The target was a DUF6894 domain-containing protein from Bradyrhizobium.

Target sequence: MPRFHFDIHEDSRLIKDEDGQNFANVEGARKEAMLTGTSIAREAFVAGRADHVVVDVREDEQTPCLRISIRLEVQELAGDQPRTIA

Starting antibody Fv, numbered sequentially along each chain (H: heavy, L: light, target residues unprefixed): VH: QITLKESGPTLVKPTQTLTLTCTFSGFSLSNDNIGISWIRQPPGKALEWLASIGGNGNTRNNPSLKSRLTVTKDTSKNQVVLTMTNMDPVDTATYYCARRLRISPFIYIFDIWGQGTLVTVSS VL: DIQMTQSPSSLSTSVGDRVTITCRASQDIYYALAWYQQKPGKAPKLLIYAADTLESGVASRFSGSGSGTDFTFTISSLQPEDVATYFCQQNLDSPATFGQGTKLEIK

The predicted pose of the binder on its target:
């Protein structure tokens, strides 16, 4: 069973996955990266700590195999404002 | 039934090397998603993680104790062995082995623990 | 190292009462938190992982909540068998670290 490592990037913070996790193939690792990435992104985005989370997946410690990138955009829309006449 | 049991000396003198064995049953160390960790608890103090070894033989040691710790396994005997050098009275604690499961990158747990063994370090 | 601080250090309350224990991490650990129960002279028992997920076979009166740095463990209605010390544990970064524990007693 190959071993995959899931490094998490949140703005300037890097959490390196030194232990790794065994999956039958890259498809299992892809699904895990998506689940973990969206869970981390939900926490970070709602807390206002980041608007971009990346999961970098490495096979057998060294071989990059995929990157999951999750971004939040919040656009404030202007509303009508009453005018004050003095 | 999953069990873990610590065995080894209960009294050691300062500067001696402690060797503890964890004997487990009811599961296999088939890959690094499953491992054995050593965790200690000094009297009246917090638990402290010491070291782990995974099914593929990958090891991790607490950096604060790294040079003092060696963890090995004997898969044929279902045993994991902790060796800790240069024991000191501050190392007096109950020593546990526990099964470590890695479910996902941020979800690893110590789900089954041994009963623990008290190791006293004194002259 | 990520420091885990629990509050209160001890607690005495009545059967049927709601119990709340808090755990604070020195840095953001997202949801990477577990709760354990340890009865006197016994090994710790895992109750909750991933901040809010109950381990199989654990009574539903136990629950966890929180994320980031502030976490809460709750017993909805205290039972006599719940007398124990409770620990939080972070597993975001090595070394894994534990709170100092909260000793729970019944009046």
């Amino acid at each position: 069973m190959p071993r995959f490592h899931f490094d998490i990037h949140e703005d300037s913070r890097l959490i390196k996955d030194e232990d790794g996790q065994n999956f039958a193939n890259v498809e299992g690792a892809r699904k895990e990266a998506m689940l973990t990435g969206t869970s981390i992104a939900r926490e970070a985005f709602v807390a206002g700590r980041a608007d971009h989370v990346v999961v970098d997946v490495r096979e057998d410690e060294q071989t990059p195999c995929l990157r999951i990138s999750i971004r939040l955009e919040v656009q404030e829309l202007a509303g009508d404002q009453p005018r004050t006449i003095a | 039934q999953i069990t873990l049991k610590e065995s080894g000396p209960t009294l050691v003198k300062p500067t001696q090397t402690l060797t503890l064995t964890c004997t487990f049953s009811g599961f296999s160390l088939s890959n690094d998603n499953i491992g054995i960790s050593w965790i200690r608890q000094p009297p009246g103090k917090a638990l402290e993680w010491l070291a782990s070894i995974g099914g593929n033989g990958n090891t991790r040691n607490n950096p604060s104790l790294k040079s003092r710790l060696t963890v090995t396994k004997d898969t044929s005997k279902n045993q994991v062995v902790l060796t800790m050098t240069n024991m000191d009275p501050v190392d007096t604690a109950t020593y546990y082995c526990a099964r470590r499961l890695r479910i996902s990158p941020f979800i690893y747990i110590f789900d089954i623990w041994g009963q623990g063994t008290l190791v006293t370090v004194s002259s | 190292d990520i420091q885990m601080t629990q509050s209160p250090s001890s607690l005495s309350t009545s059967v049927g009462d709601r119990v709340t224990i808090t755990c604070r991490a020195s840095q953001d650990i997202y949801y990477a938190l577990a709760w354990y129960q340890q009865k006197p002279g016994k090994a710790p028992k895992l109750l909750i992982y991933a901040a809010d997920t109950l381990e199989s076979g654990v009574a539903s009166r136990f629950s966890g909540s929180g994320s980031g740095t502030d976490f809460t463990f709750t017993i909805s209605s205290l039972q006599p068998e719940d007398v124990a010390t409770y620990f939080c544990q972070q597993n975001l970064d090595s070394p894994a670290t534990f709170g100092q524990g909260t000793k729970l007693e019944i009046k």

All structures and effects came from comparing computed models of the interface, and none was measured.

In the first trial, with H:Ile103Leu + H:Ser104Thr + H:Phe106Tyr, the binder's predicted hold on the target loosened sharply. In the starting CDR-H3, H:Phe106 lay against Ile8, Ile15 and Ile40, the H:Ile103 backbone hydrogen-bonded to Gln21, and H:Ser104 grazed Gln21 and Glu32. The mutant could not be placed reliably. A hydroxyl may have been unwelcome among those isoleucines, but no mutation was isolated. The starting design remained the baseline.

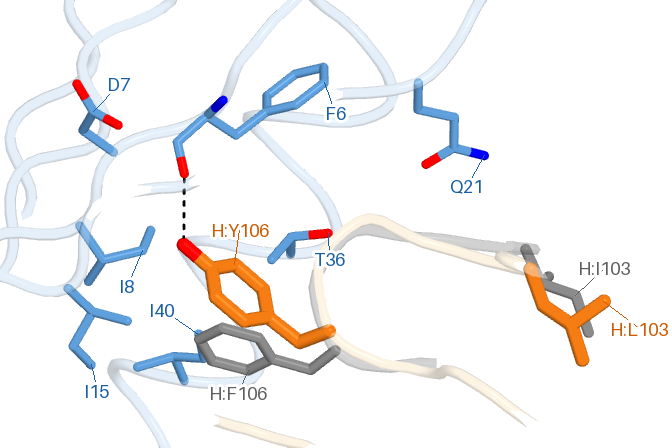
H:Phe106Tyr and H:Ile103Leu near Ile8, Ile15, Gln21 and Ile40, with old side chains gray, new ones orange and target residues blue. The close-ups each come from a single predicted structure, whose polar contacts are dashed; the text counts only contacts that most of the models share.

As I read the models, L:Asp93Leu was a gain for binding. The CDR-L3 aspartate had no stable partner, whereas leucine brushed Ile15, and H:Arg60 gained a salt bridge to Glu18. Removing a negative charge near an acidic surface may have mattered more than that light touch. This became the baseline.

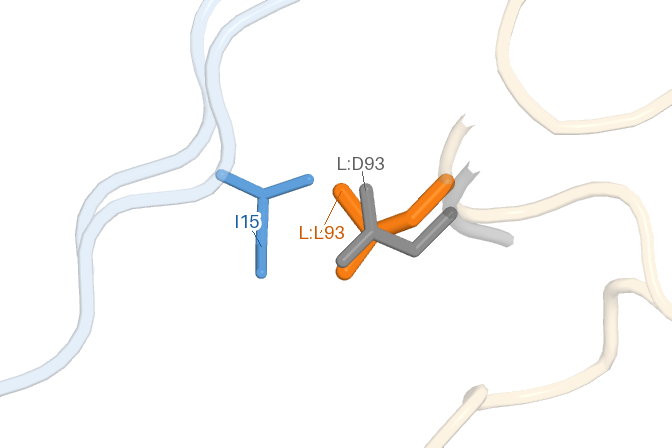
L:Asp93Leu beside the target's Ile15.

The modelled complex bearing H:Asp32Lys was likely looser than the baseline. This CDR-H1 aspartate had formed a salt bridge with Arg3 and a backbone hydrogen bond to Asn22. Lysine merely rested against Asn22, and neighboring contacts with Gln21 and Asn22 fell away, plausibly because Arg3 repelled the new charge.

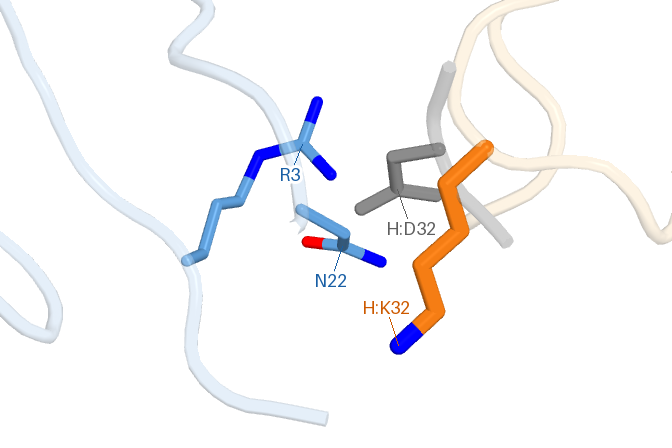
H:Asp32Lys with the target's Arg3 and Asn22.

H:Asn56Arg + H:Asn58Gly + L:Asp28Glu was a large predicted loss for binding. L:Glu28 preserved the aspartate's bonds to Arg13 and Arg49, and H:Arg56 stayed peripheral, but H:Gly58 gave up a hydrogen bond to Arg3 with nothing in return. That, or a more flexible CDR-H2, may have contributed, though the contacts hardly explained so large a drop.

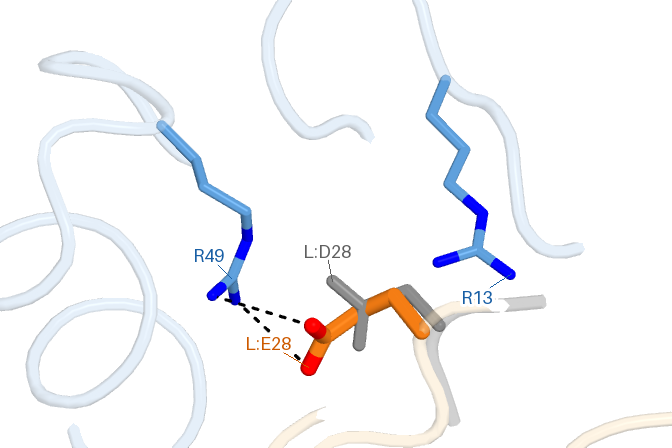
L:Asp28Glu with the target's Arg13 and Arg49.

My guess from the prediction was that H:Asn33Thr + H:Ile103Leu + L:Tyr30Gln greatly weakened binding. H:Asn33 had hydrogen-bonded to the Asn22 backbone and the H:Ile103 backbone to Gln21, while L:Tyr30 bonded to Glu10 and covered Ile40. No trustworthy arrangement emerged for the mutant, so the missing CDR-L1 ring was only a suspect.

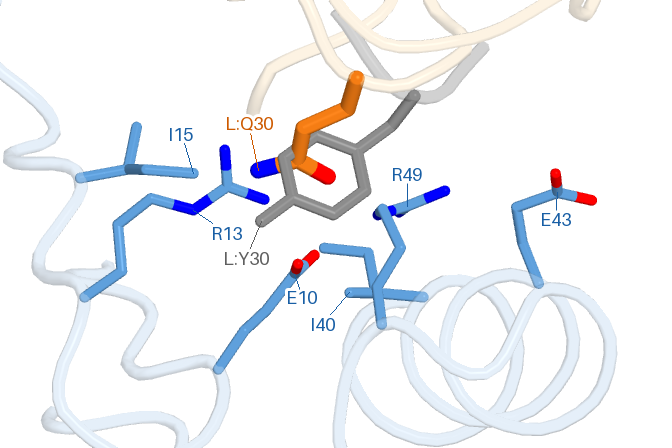
L:Tyr30Gln among the target's Glu10, Ile15 and Ile40.

With H:Arg102Ser + H:Tyr108His + L:Tyr31Ser, the computed grip on the target loosened. H:Arg102 had paired with Asp17 and lain along Gly20 and Gln21, where serine offered just a backbone hydrogen bond to Gln21. H:His108 lost the tyrosine's bond to Asp19, and L:Ser31 traded packing against Ser39 and Ile40 for hydrogen bonds to Glu43. The smaller residues apparently could not replace what the larger ones had reached.

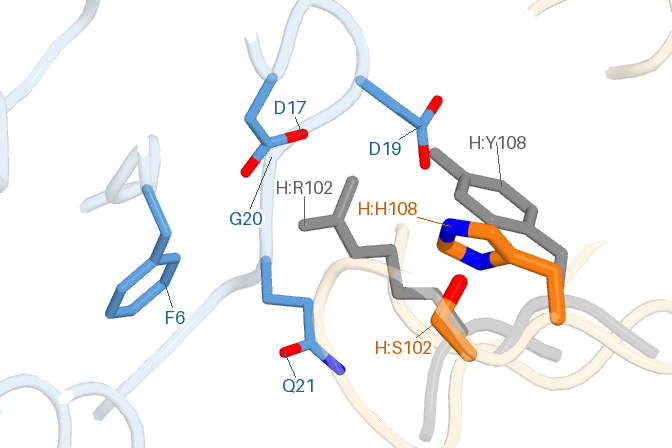
H:Arg102Ser and H:Tyr108His along the target's Asp17, Asp19, Gly20 and Gln21.

The way I saw the models, H:Asn33Gly + H:Gly54Leu + H:Asn58Lys was a gain for binding. H:Gly33 surrendered the contacts with Asn22, but H:Leu54 reached Asp19, which glycine had not, and H:Lys58 exchanged a hydrogen bond to Arg3 for a salt bridge with Glu61. The CDR-H2 additions presumably outweighed the losses, and all three mutations entered the baseline together.

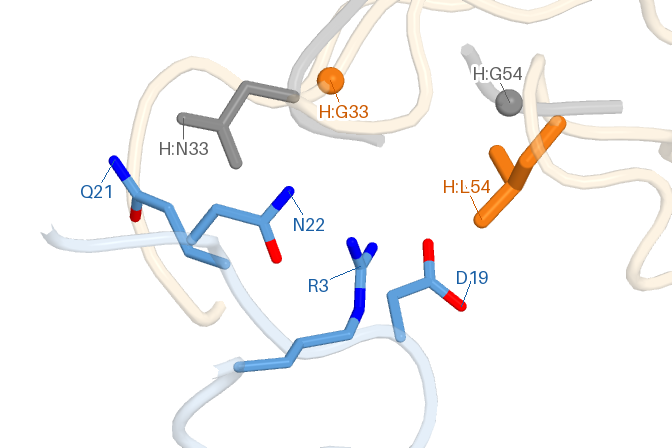
H:Asn33Gly and H:Gly54Leu near the target's Arg3, Asp19, Gln21 and Asn22.

The predicted complex carrying H:Arg60His was likely about as tight as the baseline. The CDR-H2 arginine had formed salt bridges with Glu18 and Asp19. Histidine leaned on Glu18 and hydrogen-bonded to Asp19, while H:Lys58 picked up the Glu18 backbone, perhaps compensating. Arginine stayed.

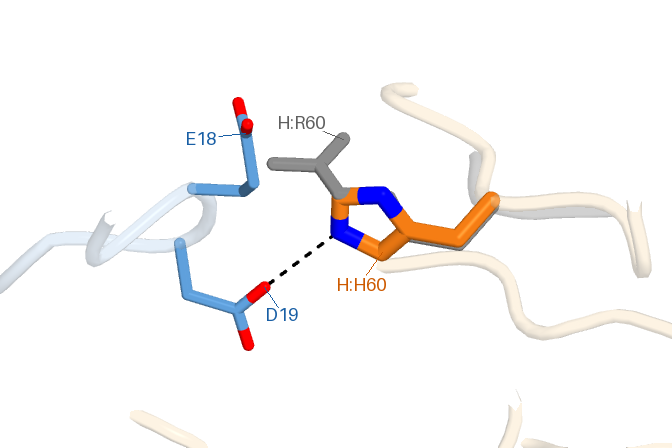
H:Arg60His beside the target's Glu18 and Asp19.

H:Arg60Lys was essentially binding-neutral in the computation. Lysine kept the salt bridge to Asp19 and let go of Glu18, suggesting that the arginine's contacts with Glu18 were dispensable. The baseline was unchanged.

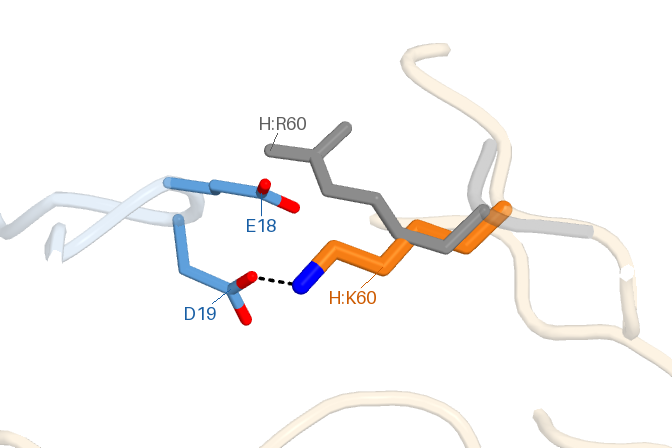
H:Arg60Lys beside the target's Glu18 and Asp19.

My reading of the model was that H:Phe106Ser weakened binding severely. The ring had spanned Ile8, Ile15, Lys16 and Asp17. Serine managed only a hydrogen bond to the Lys16 backbone, and L:Leu93 lost Ile15 too. As a lone mutation, this was good evidence that the patch needed a bulky nonpolar cover.

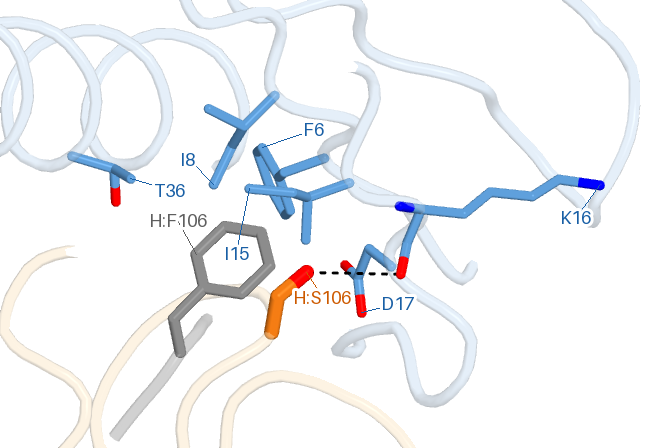
H:Phe106Ser against the target's Ile8, Ile15, Lys16 and Asp17.

With H:Leu54Lys + H:Tyr108Phe + L:Tyr30Phe, the predicted hold was about the same. H:Lys54 added a salt bridge to Asp19, against which H:Phe108 still rested. L:Phe30 lost the hydrogen bond to Glu10 but stayed on Ile15 and Ile40 and reached Ile8. Its ring probably mattered more than the hydroxyl, although opposing effects could have cancelled. None was kept.

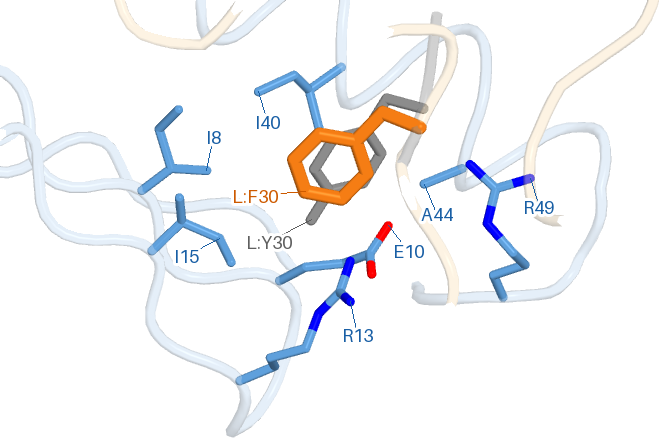
L:Tyr30Phe among the target's Ile8, Glu10, Ile15 and Ile40.

To my eye, H:Asp32Lys + H:Leu54Phe + H:Arg100Trp was a heavy loss for predicted binding. H:Trp100 forfeited the arginine's salt bridge to Asp19, H:Phe54 only skimmed that aspartate, and H:Lys32 lost the bond to the Asn22 backbone. Surrounding a carboxylate with uncharged rings looked unfavorable, but H:Asp32Lys had already hurt alone, leaving the other mutations' share uncertain.

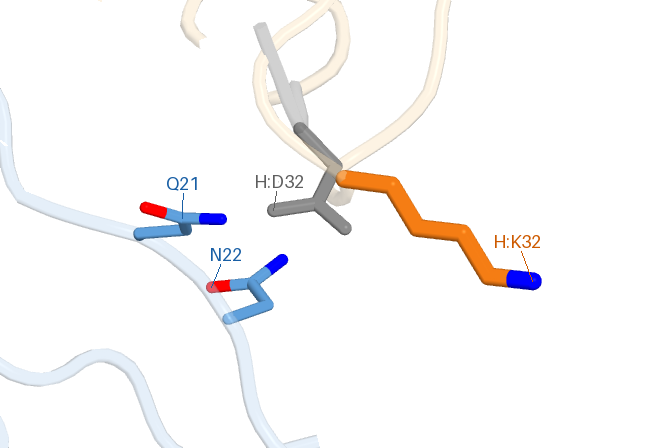
H:Asp32Lys near the target's Gln21 and Asn22.

The complex modelled with H:Asp32Asn + H:Arg100Tyr + H:Phe106Trp was likely far looser than the baseline. The original residues had engaged Asn22, Asp19 and the patch around Ile8 and Ile15, respectively. The mutant found no dependable binding geometry, so contacts could not distinguish lost charges from an oversized ring as the cause.

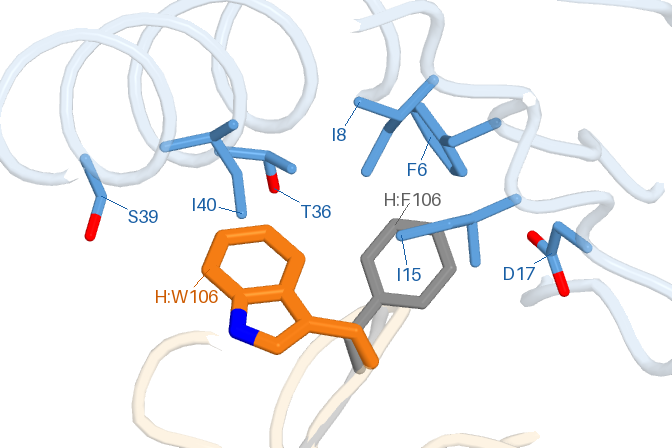
H:Phe106Trp among the target's Phe6, Ile8, Ile15 and Ile40.

H:Leu54Tyr was predicted to be roughly neutral for binding. Leucine had sat against Asp19, whereas tyrosine scarcely met it, which implied that close packing here was not essential. Leucine was retained.

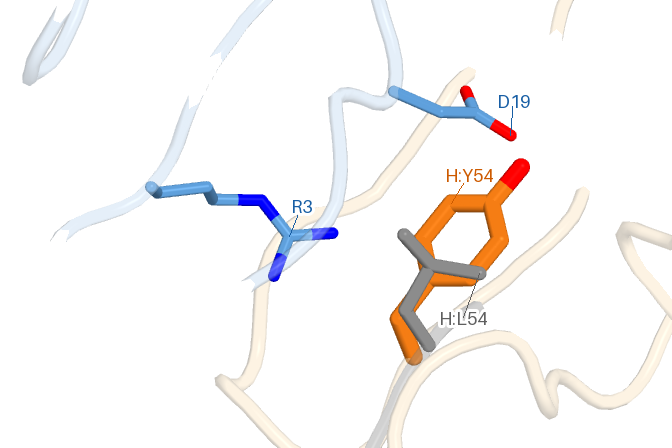
H:Leu54Tyr near the target's Arg3 and Asp19.

My guess from the computation was that H:Leu54Tyr + H:Asn56Asp + H:Phe106Asn weakened binding greatly. H:Tyr54 now hydrogen-bonded to Asp19, which lost its salt bridge with H:Arg60, and H:Asp56 gave up a faint touch on Arg3. H:Asn106 retained only Ile15 from the ring's footprint. Given the earlier serine result, losing phenylalanine seemed the likeliest cause.

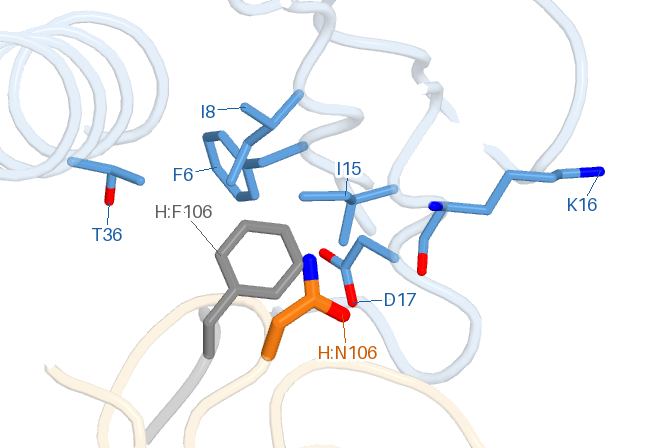
H:Phe106Asn against the target's Ile8, Ile15, Lys16 and Asp17.

With H:Asn56Phe, the binder's modelled hold was practically unchanged. The ring settled against Arg3, which asparagine had only grazed, but covering a flexible, charged side chain apparently bought little. The mutation was not carried forward.

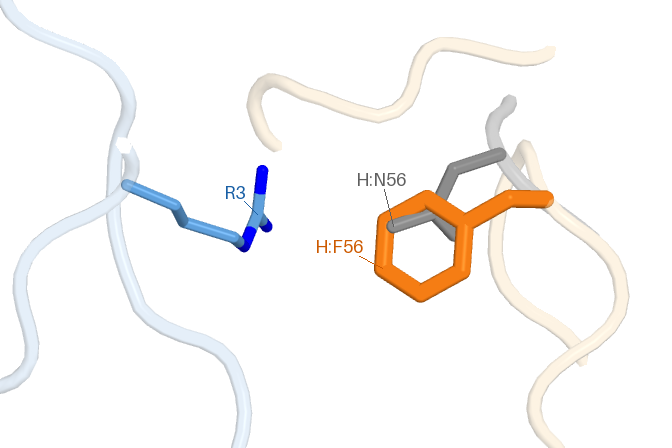
H:Asn56Phe beside the target's Arg3.

As I saw the prediction, H:Ser104Ala + L:Leu93Gln + L:Ala96Trp was a gain for binding. In CDR-L3, L:Trp96 lay against Glu18, where alanine had made no lasting contact, and L:Gln93 left Ile15 to brush Glu18. H:Ala104, like the serine, hardly touched Glu32, and L:Gln27 gained a hydrogen bond to Arg13. The broad indole surface may have helped, but the credit belonged to the set, which became the baseline.

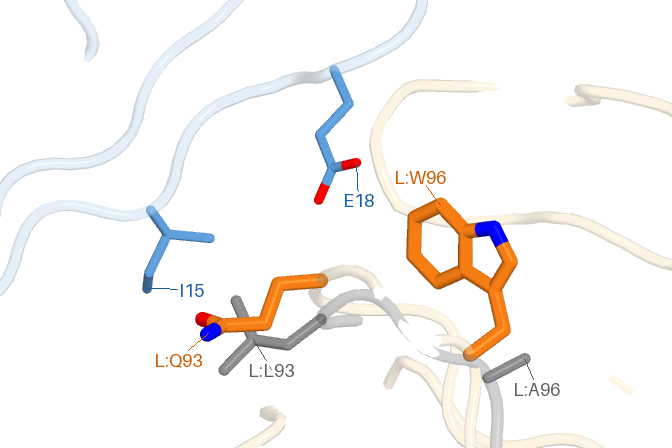
L:Leu93Gln and L:Ala96Trp with the target's Ile15 and Glu18.

The computed complex bearing H:Ile103Leu + H:Ile107Val + L:Ala32Phe was likely tighter than the baseline. Neither heavy-chain position engaged the target steadily before or after, while L:Phe32 reached Ile40, as alanine had not. L:Tyr30 gained Ile8, and hydrogen bonds formed from H:Tyr108 to Asp19 and L:Ser67 to Arg49, although CDR-H3 lost contact with Thr36. Fuller burial of the isoleucines was a plausible reason, untested in isolation. All three mutations were kept.

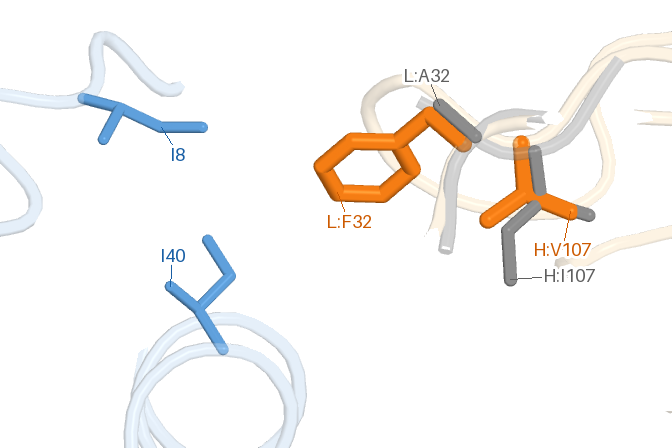
L:Ala32Phe and H:Ile107Val near the target's Ile8 and Ile40.

That design was the best overall, with far better predicted binding than the start and a confidently modelled interface. It carried H:Asn33Gly + H:Gly54Leu + H:Asn58Lys + H:Ile103Leu + H:Ser104Ala + H:Ile107Val + L:Ala32Phe + L:Asp93Gln + L:Ala96Trp.

Final sequence: VH: QITLKESGPTLVKPTQTLTLTCTFSGFSLSNDGIGISWIRQPPGKALEWLASILGNGKTRNNPSLKSRLTVTKDTSKNQVVLTMTNMDPVDTATYYCARRLRLAPFVYIFDIWGQGTLVTVSS VL: DIQMTQSPSSLSTSVGDRVTITCRASQDIYYFLAWYQQKPGKAPKLLIYAADTLESGVASRFSGSGSGTDFTFTISSLQPEDVATYFCQQNLQSPWTFGQGTKLEIK

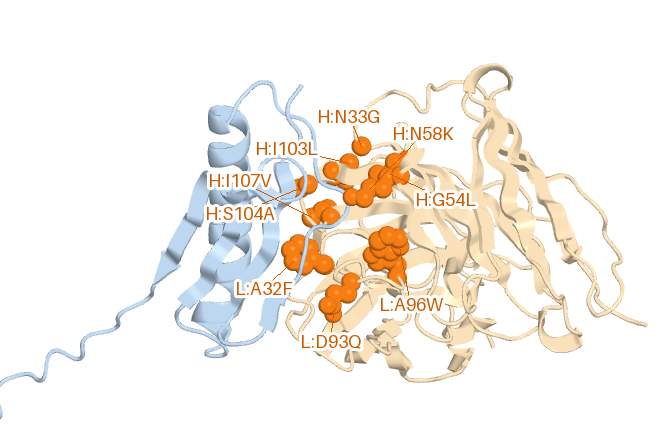
The whole final complex, with the target pale blue, the binder pale orange and side chains that differ from the start as orange spheres.

Taken together, the predictions favored aromatic cover for the target's Ile8, Ile15 and Ile40. H:Phe106 was the clearest requirement, supported by the rings of L:Tyr30, L:Tyr31 and L:Phe32. They also favored positive charge facing the acidic loop from Asp17 to Asp19, supplied by H:Arg100, H:Arg102 and the more replaceable H:Arg60, with H:Lys58 meeting Glu61. Opposite Arg3, they preferred the acidic H:Asp32, while heavy-chain positions 54 and 56 accepted aromatics without benefit. The models argued most directly against a small polar residue in place of H:Phe106 or a lysine in place of H:Asp32, and, from combined mutations only, against removing the CDR-H3 arginines or the ring of L:Tyr30.